# Exploring a minibinder for a MepB family protein, swap by swap

The target is a MepB family protein.

Target sequence: MKIEILNRLEKEVFEKIGYKISDLEQDNECEEYLGYNFRVKDFNIKFRKAKVTPKKVGQFVTLWKRNPQGETEAFNTNDDFDFYIIASESENRFGIFLFPKLALVKNKILSTENAEGKRGFRLYPVWDLPTNKQAEKTKLWQSEFFVNFADSKDKILNQINRIFDFK

Starting minibinder: QRKYRFDETVSFSKVFDILRAFRKAGAKSAKVALYSKANPGGEPEESIEIDFASWSNKDDNKIIQIIADLNFDSENTFLVVEAL

Modelled complex:
Amino acid sequence: MKIEILNRLEKEVFEKIGYKISDLEQDNECEEYLGYNFRVKDFNIKFRKAKVTPKKVGQFVTLWKRNPQGETEAFNTNDDFDFYIIASESENRFGIFLFPKLALVKNKILSTENAEGKRGFRLYPVWDLPTNKQAEKTKLWQSEFFVNFADSKDKILNQINRIFDFK
Amino acid sequence: QRKYRFDETVSFSKVFDILRAFRKAGAKSAKVALYSKANPGGEPEESIEIDFASWSNKDDNKIIQIIADLNFDSENTFLVVEAL
Repeated sequence: MKIEILNRLEKEVFEKIGYKISDLEQDNECEEYLGYNFRVKDFNIKFRKAKVTPKKVGQFVTLWKRNPQGETEAFNTNDDFDFYIIASESENRFGIFLFPKLALVKNKILSTENAEGKRGFRLYPVWDLPTNKQAEKTKLWQSEFFVNFADSKDKILNQINRIFDFK
Repeated sequence: QRKYRFDETVSFSKVFDILRAFRKAGAKSAKVALYSKANPGGEPEESIEIDFASWSNKDDNKIIQIIADLNFDSENTFLVVEAL
């Protein structure tokens, strides 16, 4: 596999729980965020790499689809994916967000019958320290799904297993 | 409508939709600017101009990110989105 971050994910995350990446396809409209779609076992995965934002604490990623009119719109609860995985990197720090679809629904990232979701959102890895109330709230829920690769191997595997064991 | 002013919080998605509507209506460019409520006639604190002639579908992610990166503090600033 030619993509270094996806190689790292396969070796350090998926192979450790007995799986490999398959059906890897580039998302041509999301090259800027290193967009890929792939499968791990029975799960459909959307992958991105977040960007550091120079003027604001945190990072940013887009998550959208193009509708039949040729315009962008948020994904919805019925779209065919199970996890949204976002690599986050800054200097010598690296981690990933492993968002199950339900977390994205709960936090209004995905569209529902009653509300339009978001085409993109801000991300706060553990090393980004926002100071406003709304950003702190966002970091709090996102931290439940964050895997910090600076943690011990056992702590990393425990977090990965907990997230993938959502029933 | 060619000019929008927001004195309260507005989502970046709504701002993006306004820009798409300006482009669809034939505007050549648009300005997105933050002004101080304390000095509303002054220079903008932040300003971006988007040239619709150079905007293709591959630029959508970049434009969404630029809008989302604006430091809109609705207590102290207001946002203007204007077709040029």

Every structure and outcome here is a model's prediction, and none comes from a binding experiment.

## 1. What does F12S do in the binder's first helix?

Prediction: The model rates this mutant more likely to bind than the starting design, and it becomes the current lead.

Phe12 rests against the target's Phe60 and Gly120, which the small serine only grazes. Meanwhile, binder Arg20 gains hydrogen bonds to target Thr72, and the backbone of binder Asn57 gains one to target Arg66. Removing the bulky ring may let the rest of the binder settle more comfortably.

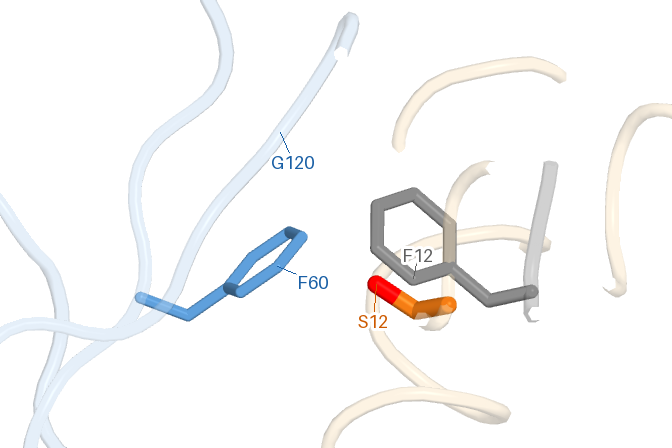
F12S beside target Phe60 and Gly120, with the old side chain in gray, the new one in orange and target residues in blue. Each close-up shows one of several predicted models, with close polar atoms joined by dashes; the description keeps to bonds found in a majority of the models.

## 2. How does Q65E fare in the second helix?

Prediction: Binding becomes more likely, by the model, so Q65E joins the current lead.

Glutamate keeps the hydrogen bond that Gln65 makes to target Tyr33, adds a salt bridge to target Lys51 and leans on Phe60, although it also sits near the target's like-charged Glu32. Binder Ala68 and Asp69 gain hydrogen bonds to target Lys56 and Thr53, respectively. Together, these gains plausibly outweigh the repulsion.

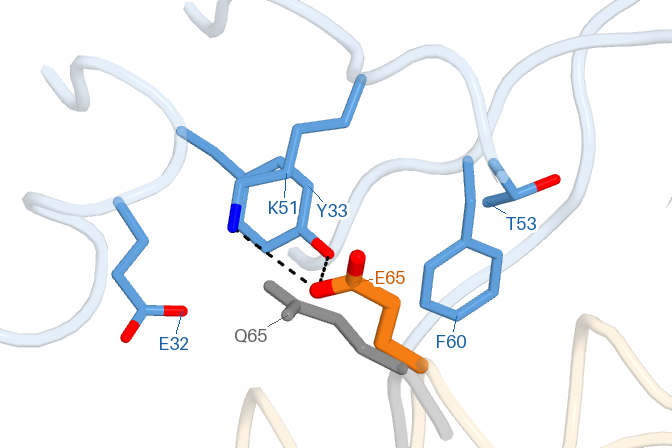
Q65E among target Glu32, Tyr33, Lys51, Thr53 and Phe60.

## 3. What happens with F72E, at the end of the second helix?

Prediction: This mutant is far more likely to bind, according to the model, and takes over as the current lead.

Phe72 has no lasting contact with the target. Glutamate hydrogen-bonds to target Tyr124 and Thr138 and lies against Gln134 and Ala135. A carboxylate is a good partner for hydroxyl groups, so it probably supplies a new anchor. The binder also shifts, bringing its Ser12 against target Arg119 and letting its Ser13 hydrogen-bond to target Glu116.

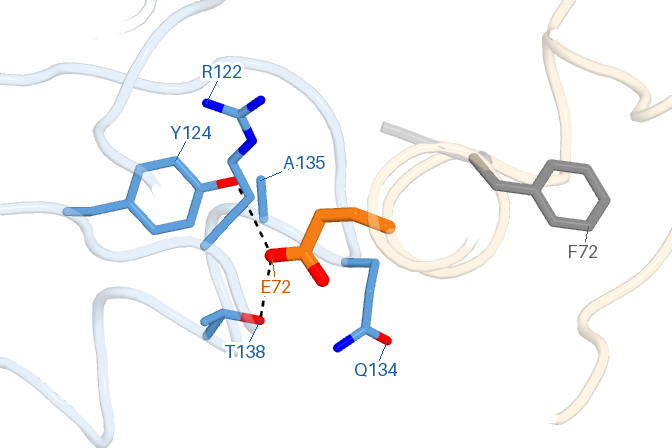
F72E, with the old binder laid onto the new pose, near target Arg122, Tyr124, Gln134, Ala135 and Thr138.

## 4. What comes of I64L, midway along the second helix?

Prediction: The model finds binding far less likely, and the current lead keeps Ile64.

Isoleucine fits against target Thr62 and Arg119, whereas leucine touches Phe60 and Thr62. The binder moves, and its Ser12 and Ser13 lose the contacts they gained with F72E. Because the two side chains differ only in where they branch, shape appears to matter here, perhaps by setting how the whole binder sits.

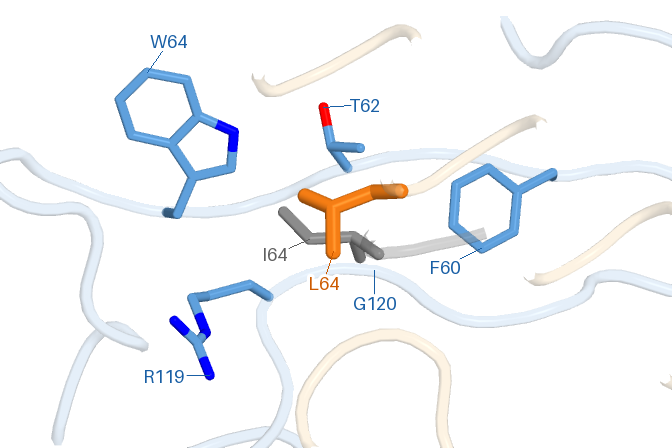
I64L with target Phe60, Thr62, Trp64, Arg119 and Gly120.

## 5. How does the longer side chain of A68M play out?

Prediction: The modelled chance of binding is about the same, so Ala68 stays.

From the second helix, alanine touches target Phe60, and methionine reaches Phe121 and Arg122 as well. Binder Asp69 and Glu72 gain salt bridges, but Glu72 loses its hydrogen bond to target Tyr124, and binder Glu65 its bridge to target Arg122. The gains and losses may simply cancel.

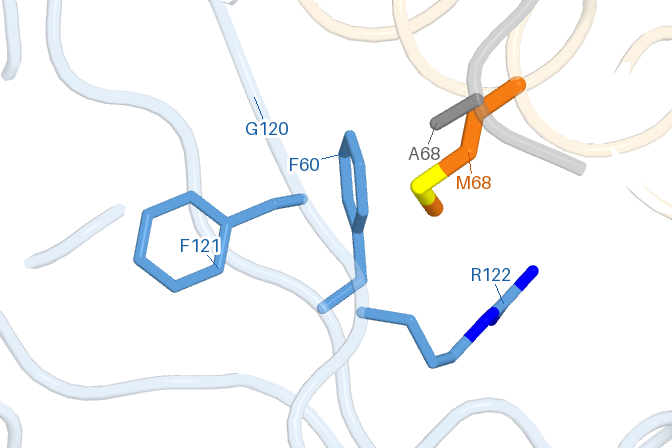
A68M beside target Phe60, Gly120, Phe121 and Arg122.

## 6. What does N57S do early in the second helix?

Prediction: By the model, this mutant is about as likely to bind as the current lead, which is kept.

Asn57 hydrogen-bonds to target Glu29 and Arg66 and rests on Trp64. The shorter serine retains the Arg66 and Trp64 contacts, suggesting that the bond to Glu29 is dispensable.

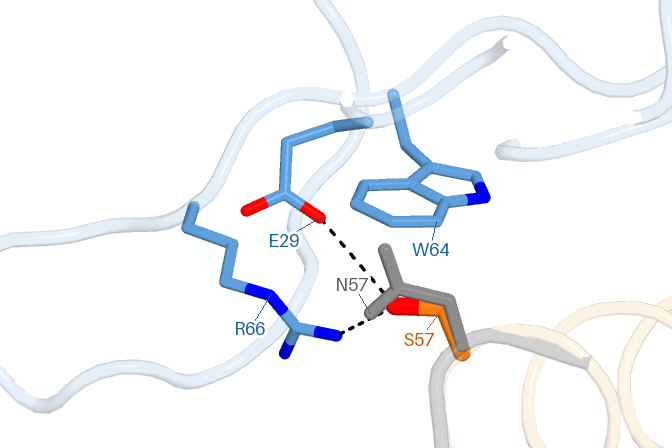
N57S near target Glu29, Trp64 and Arg66.

## 7. What if D60N takes a charge off the second helix?

Prediction: The model sees little change in the likelihood of binding, and Asp60 remains.

Asparagine has nearly the shape of aspartate and still touches target Thr72, but being neutral it gives up the salt bridge to target Arg66. That bridge seems to contribute little, as is common when water competes for both charges.

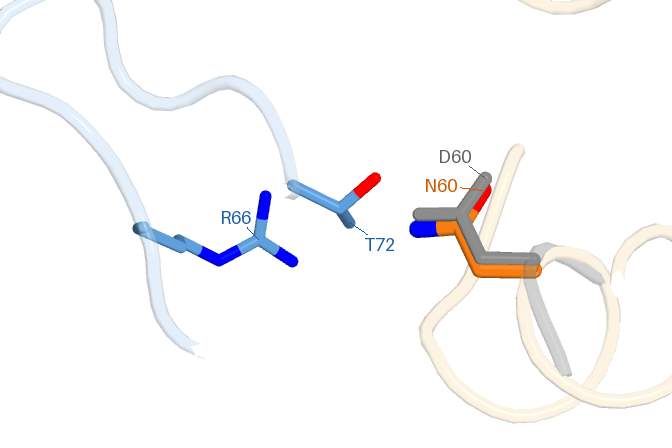
D60N next to target Arg66 and Thr72.

## 8. How does R20W affect the first helix?

Prediction: Binding is neither clearly more nor less likely in the model, so the swap is set aside.

Arg20 lies along target Glu71 and forms a salt bridge with it. Tryptophan preserves the contact without the charge pairing, so this bridge also looks optional, and the large ring finds no additional partner.

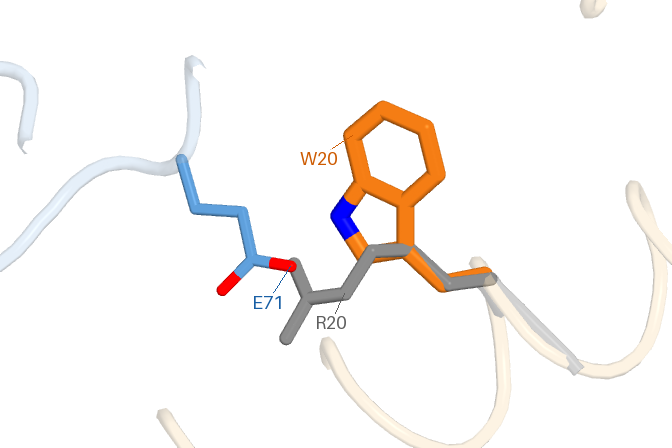
R20W alongside target Glu71.

## 9. What about a hydrophobic side chain, with N57L?

Prediction: The model gives about the same odds of binding, and the current lead stands.

Leucine touches the same target residues as Asn57, namely Glu29, Trp64 and Arg66, but its side chain cannot hydrogen-bond. Elsewhere, binder Asp60 loses its salt bridge, while binder Ser12 and Phe16 gain contacts with target Arg119. Packing may be an adequate substitute for polar bonds here.

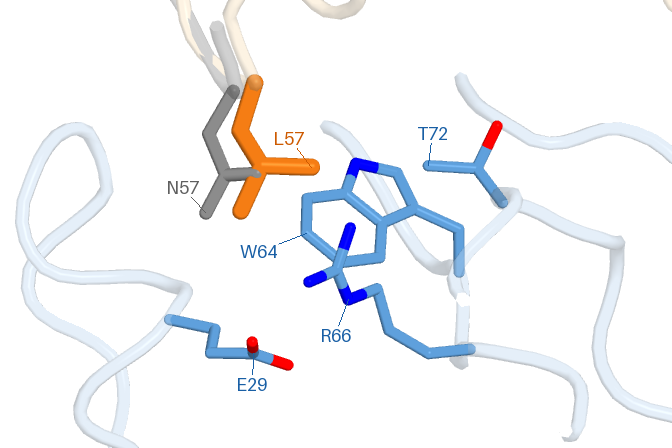
N57L with target Glu29, Trp64, Arg66 and Thr72.

## 10. What follows from reversing a charge with K58E?

Prediction: This mutant's computed likelihood of binding roughly matches the current lead's, and Lys58 is retained.

Both lysine and glutamate only brush target Glu32 from this spot on the second helix. In a close pair, the reversal would turn attraction into repulsion, so the position is probably too peripheral for charge to count.

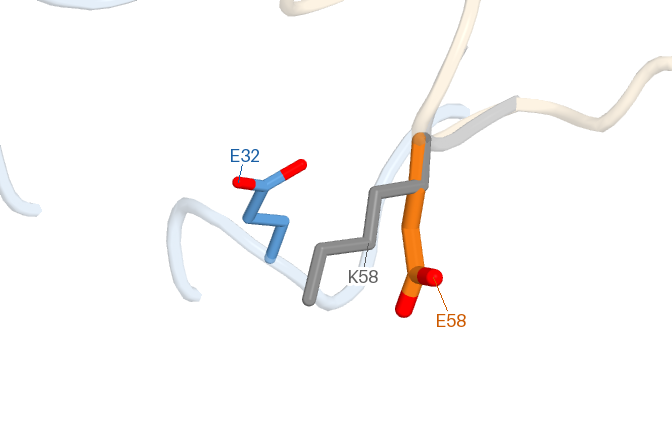
K58E near target Glu32.

## 11. What does shortening a side chain with E65A do?

Prediction: Binding stays about as likely, by the model, and the current lead keeps Glu65.

In the current lead, Glu65 touches target Phe60 and pairs with target Arg122. Alanine keeps only the Phe60 contact, while binder Ile64 also meets that ring and binder Ser11 bonds to target Glu116. Despite the earlier gain from Q65E, the charge appears unnecessary in the pose adopted since F72E.

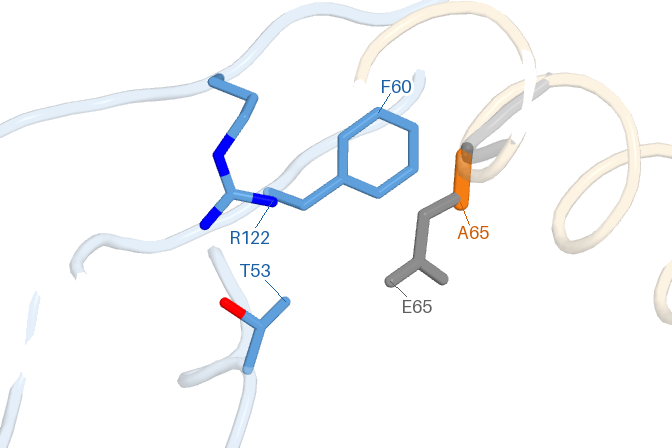
E65A among target Thr53, Phe60 and Arg122.

## 12. How does D73T fare in the loop after the second helix?

Prediction: The modelled odds of binding hardly move, so Asp73 stays.

Aspartate sits against target Asn132, which threonine scarcely reaches. Binder Glu46 gains a salt bridge to target Lys56, and binder Glu72 slips off target Ala135. The loop contact seems to be minor, or easily offset.

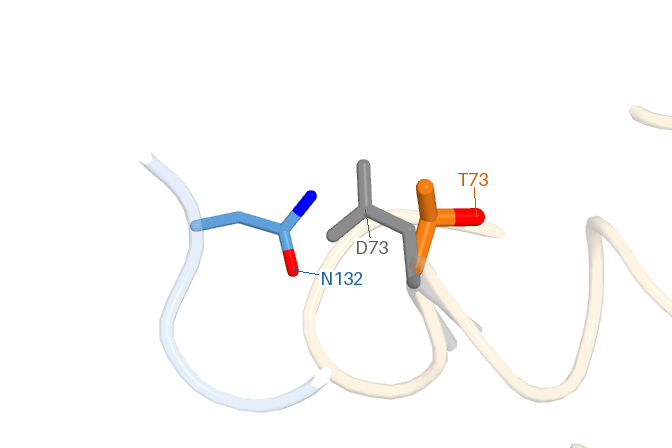
D73T beside target Asn132.

## 13. What if N57D adds a negative charge?

Prediction: The model considers this mutant about equally likely to bind, and it is not carried forward.

Aspartate stays against target Trp64 and forms a salt bridge with Arg66, but lacks asparagine's hydrogen bond to Glu29. With both an acidic and a basic target residue nearby, a negative charge may bring no net benefit.

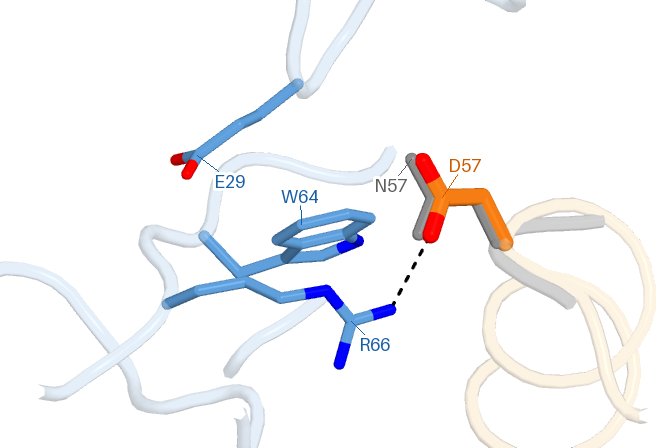
N57D with target Glu29, Trp64 and Arg66.

## 14. What does S12Q change in the first helix?

Prediction: The chance of binding is essentially level in the model, leaving Ser12 in place.

Like serine, glutamine rests against target Arg119, and its longer side chain adds a hydrogen bond to that residue's backbone. Binder Ile64 also picks up target Phe60 and Gly120. The contacts do not explain why these additions bring no gain.

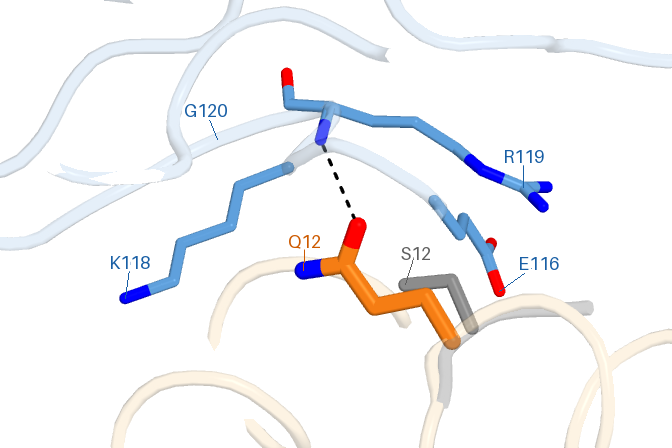
S12Q near target Glu116, Lys118, Arg119 and Gly120.

## 15. How does N61L play out in the second helix?

Prediction: By the model, this mutant is less likely to bind, so the current lead holds on to Asn61.

Asparagine hydrogen-bonds to target Glu32, Thr62 and Trp64 while nestling against Tyr33 and Thr62. Leucine is similar in size but has no polar group, and it touches only Trp64. Binder Asn57 loses contacts too. Breaking this polar network is the likely cost.

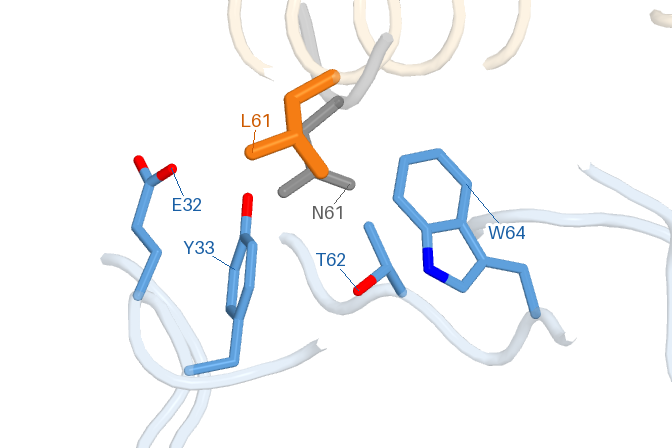
N61L among target Glu32, Tyr33, Thr62 and Trp64.

## 16. What happens when E72Y puts a ring at the second helix's end?

Prediction: The swap makes binding far less likely in the model, and Glu72 is kept.

Tyrosine finds no stable partner, giving up glutamate's hydrogen bonds to target Tyr124 and Thr138 and its packing against Gln134 and Ala135. The binder shifts, and its Ser13 lets go of target Glu116. Phenylalanine is similarly idle here, which suggests that a hydroxyl on a bulky ring cannot stand in for the carboxylate.

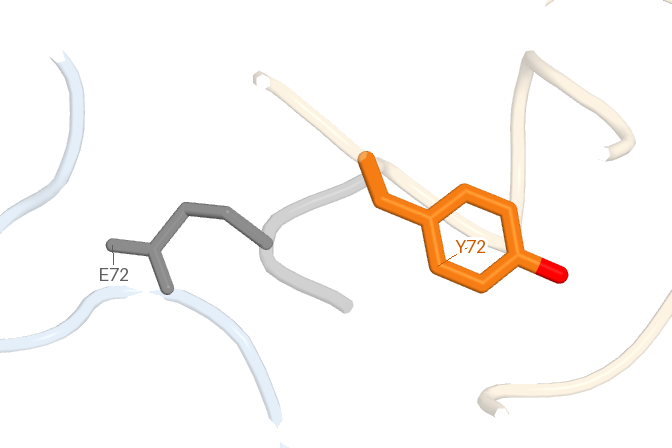
E72Y, with the old binder laid onto the new pose and no target residue close enough to draw.

## 17. What does an aromatic ring do in N57Y?

Prediction: The model puts binding at much the same likelihood, so Asn57 remains.

Tyrosine lies against target Glu29 and Trp64 and hydrogen-bonds to Glu31, in place of asparagine's bonds to Glu29 and Arg66. Binder Asp60 and Glu65 lose their salt bridges, while the first helix gains contacts with target Arg119. Every residue tried at binder position 57 touches Trp64, which may explain the tolerance.

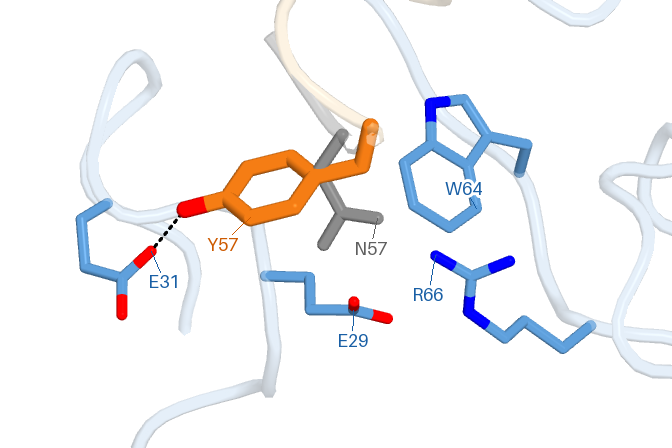
N57Y beside target Glu29, Glu31, Trp64 and Arg66.

## 18. What about a small, neutral residue, with K58S?

Prediction: This mutant is about as likely to bind as the current lead, by the model, and is not adopted.

Serine, like lysine, makes only glancing contact with target Glu32. Positive, negative and neutral side chains all fare alike, as expected for a position on the rim of the interface.

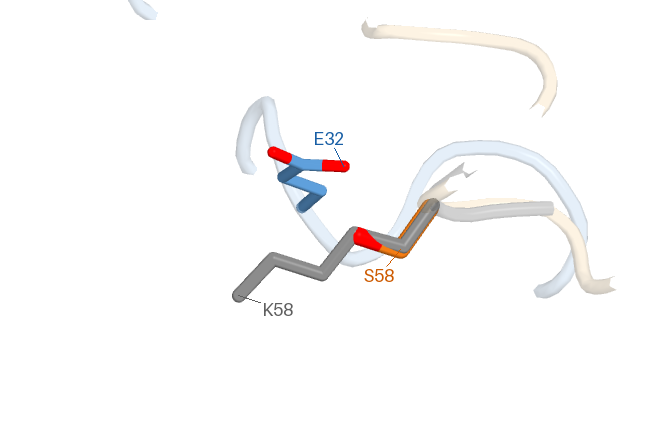
K58S next to target Glu32.

## What this target wants from a binder

The best design overall carries F12S, Q65E and F72E. The model is confident in its interface and finds it far more likely to bind than the starting design.

Final minibinder: QRKYRFDETVSSSKVFDILRAFRKAGAKSAKVALYSKANPGGEPEESIEIDFASWSNKDDNKIIEIIADLNEDSENTFLVVEAL

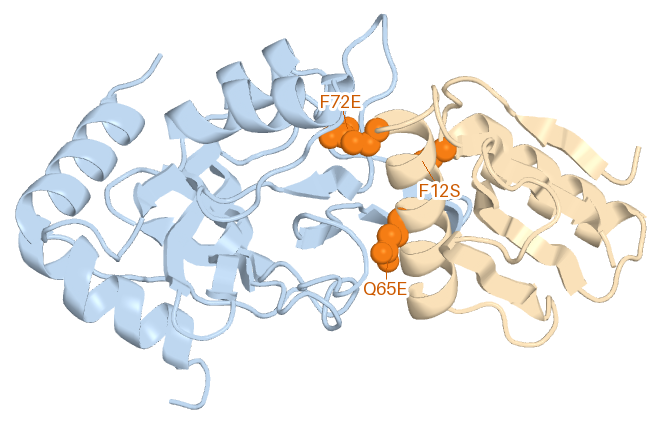
The whole final complex, with the target in pale blue, the binder in pale orange and the side chains that differ from the start as orange spheres.

The predictions favor an interface carried by three positions on the binder's second helix. Position 72 calls for glutamate, which accepts hydrogen bonds from target Tyr124 and Thr138. Position 64 prefers the shape of isoleucine against target Thr62 and Arg119. Position 61 suits asparagine, whose amide bonds to target Glu32, Thr62 and Trp64.

Around that core, the model favors a polar residue at binder position 12, where serine beats phenylalanine and glutamine does about as well as serine. At position 65, glutamate improves on glutamine, though alanine matches it in the final design. Binder positions 20, 57, 58, 60, 68 and 73 tolerate the swaps tried, and adding or removing a salt bridge there makes little predicted difference.

The choices to avoid, by these predictions, are phenylalanine or tyrosine at binder position 72, leucine at 61 or 64, and phenylalanine at 12.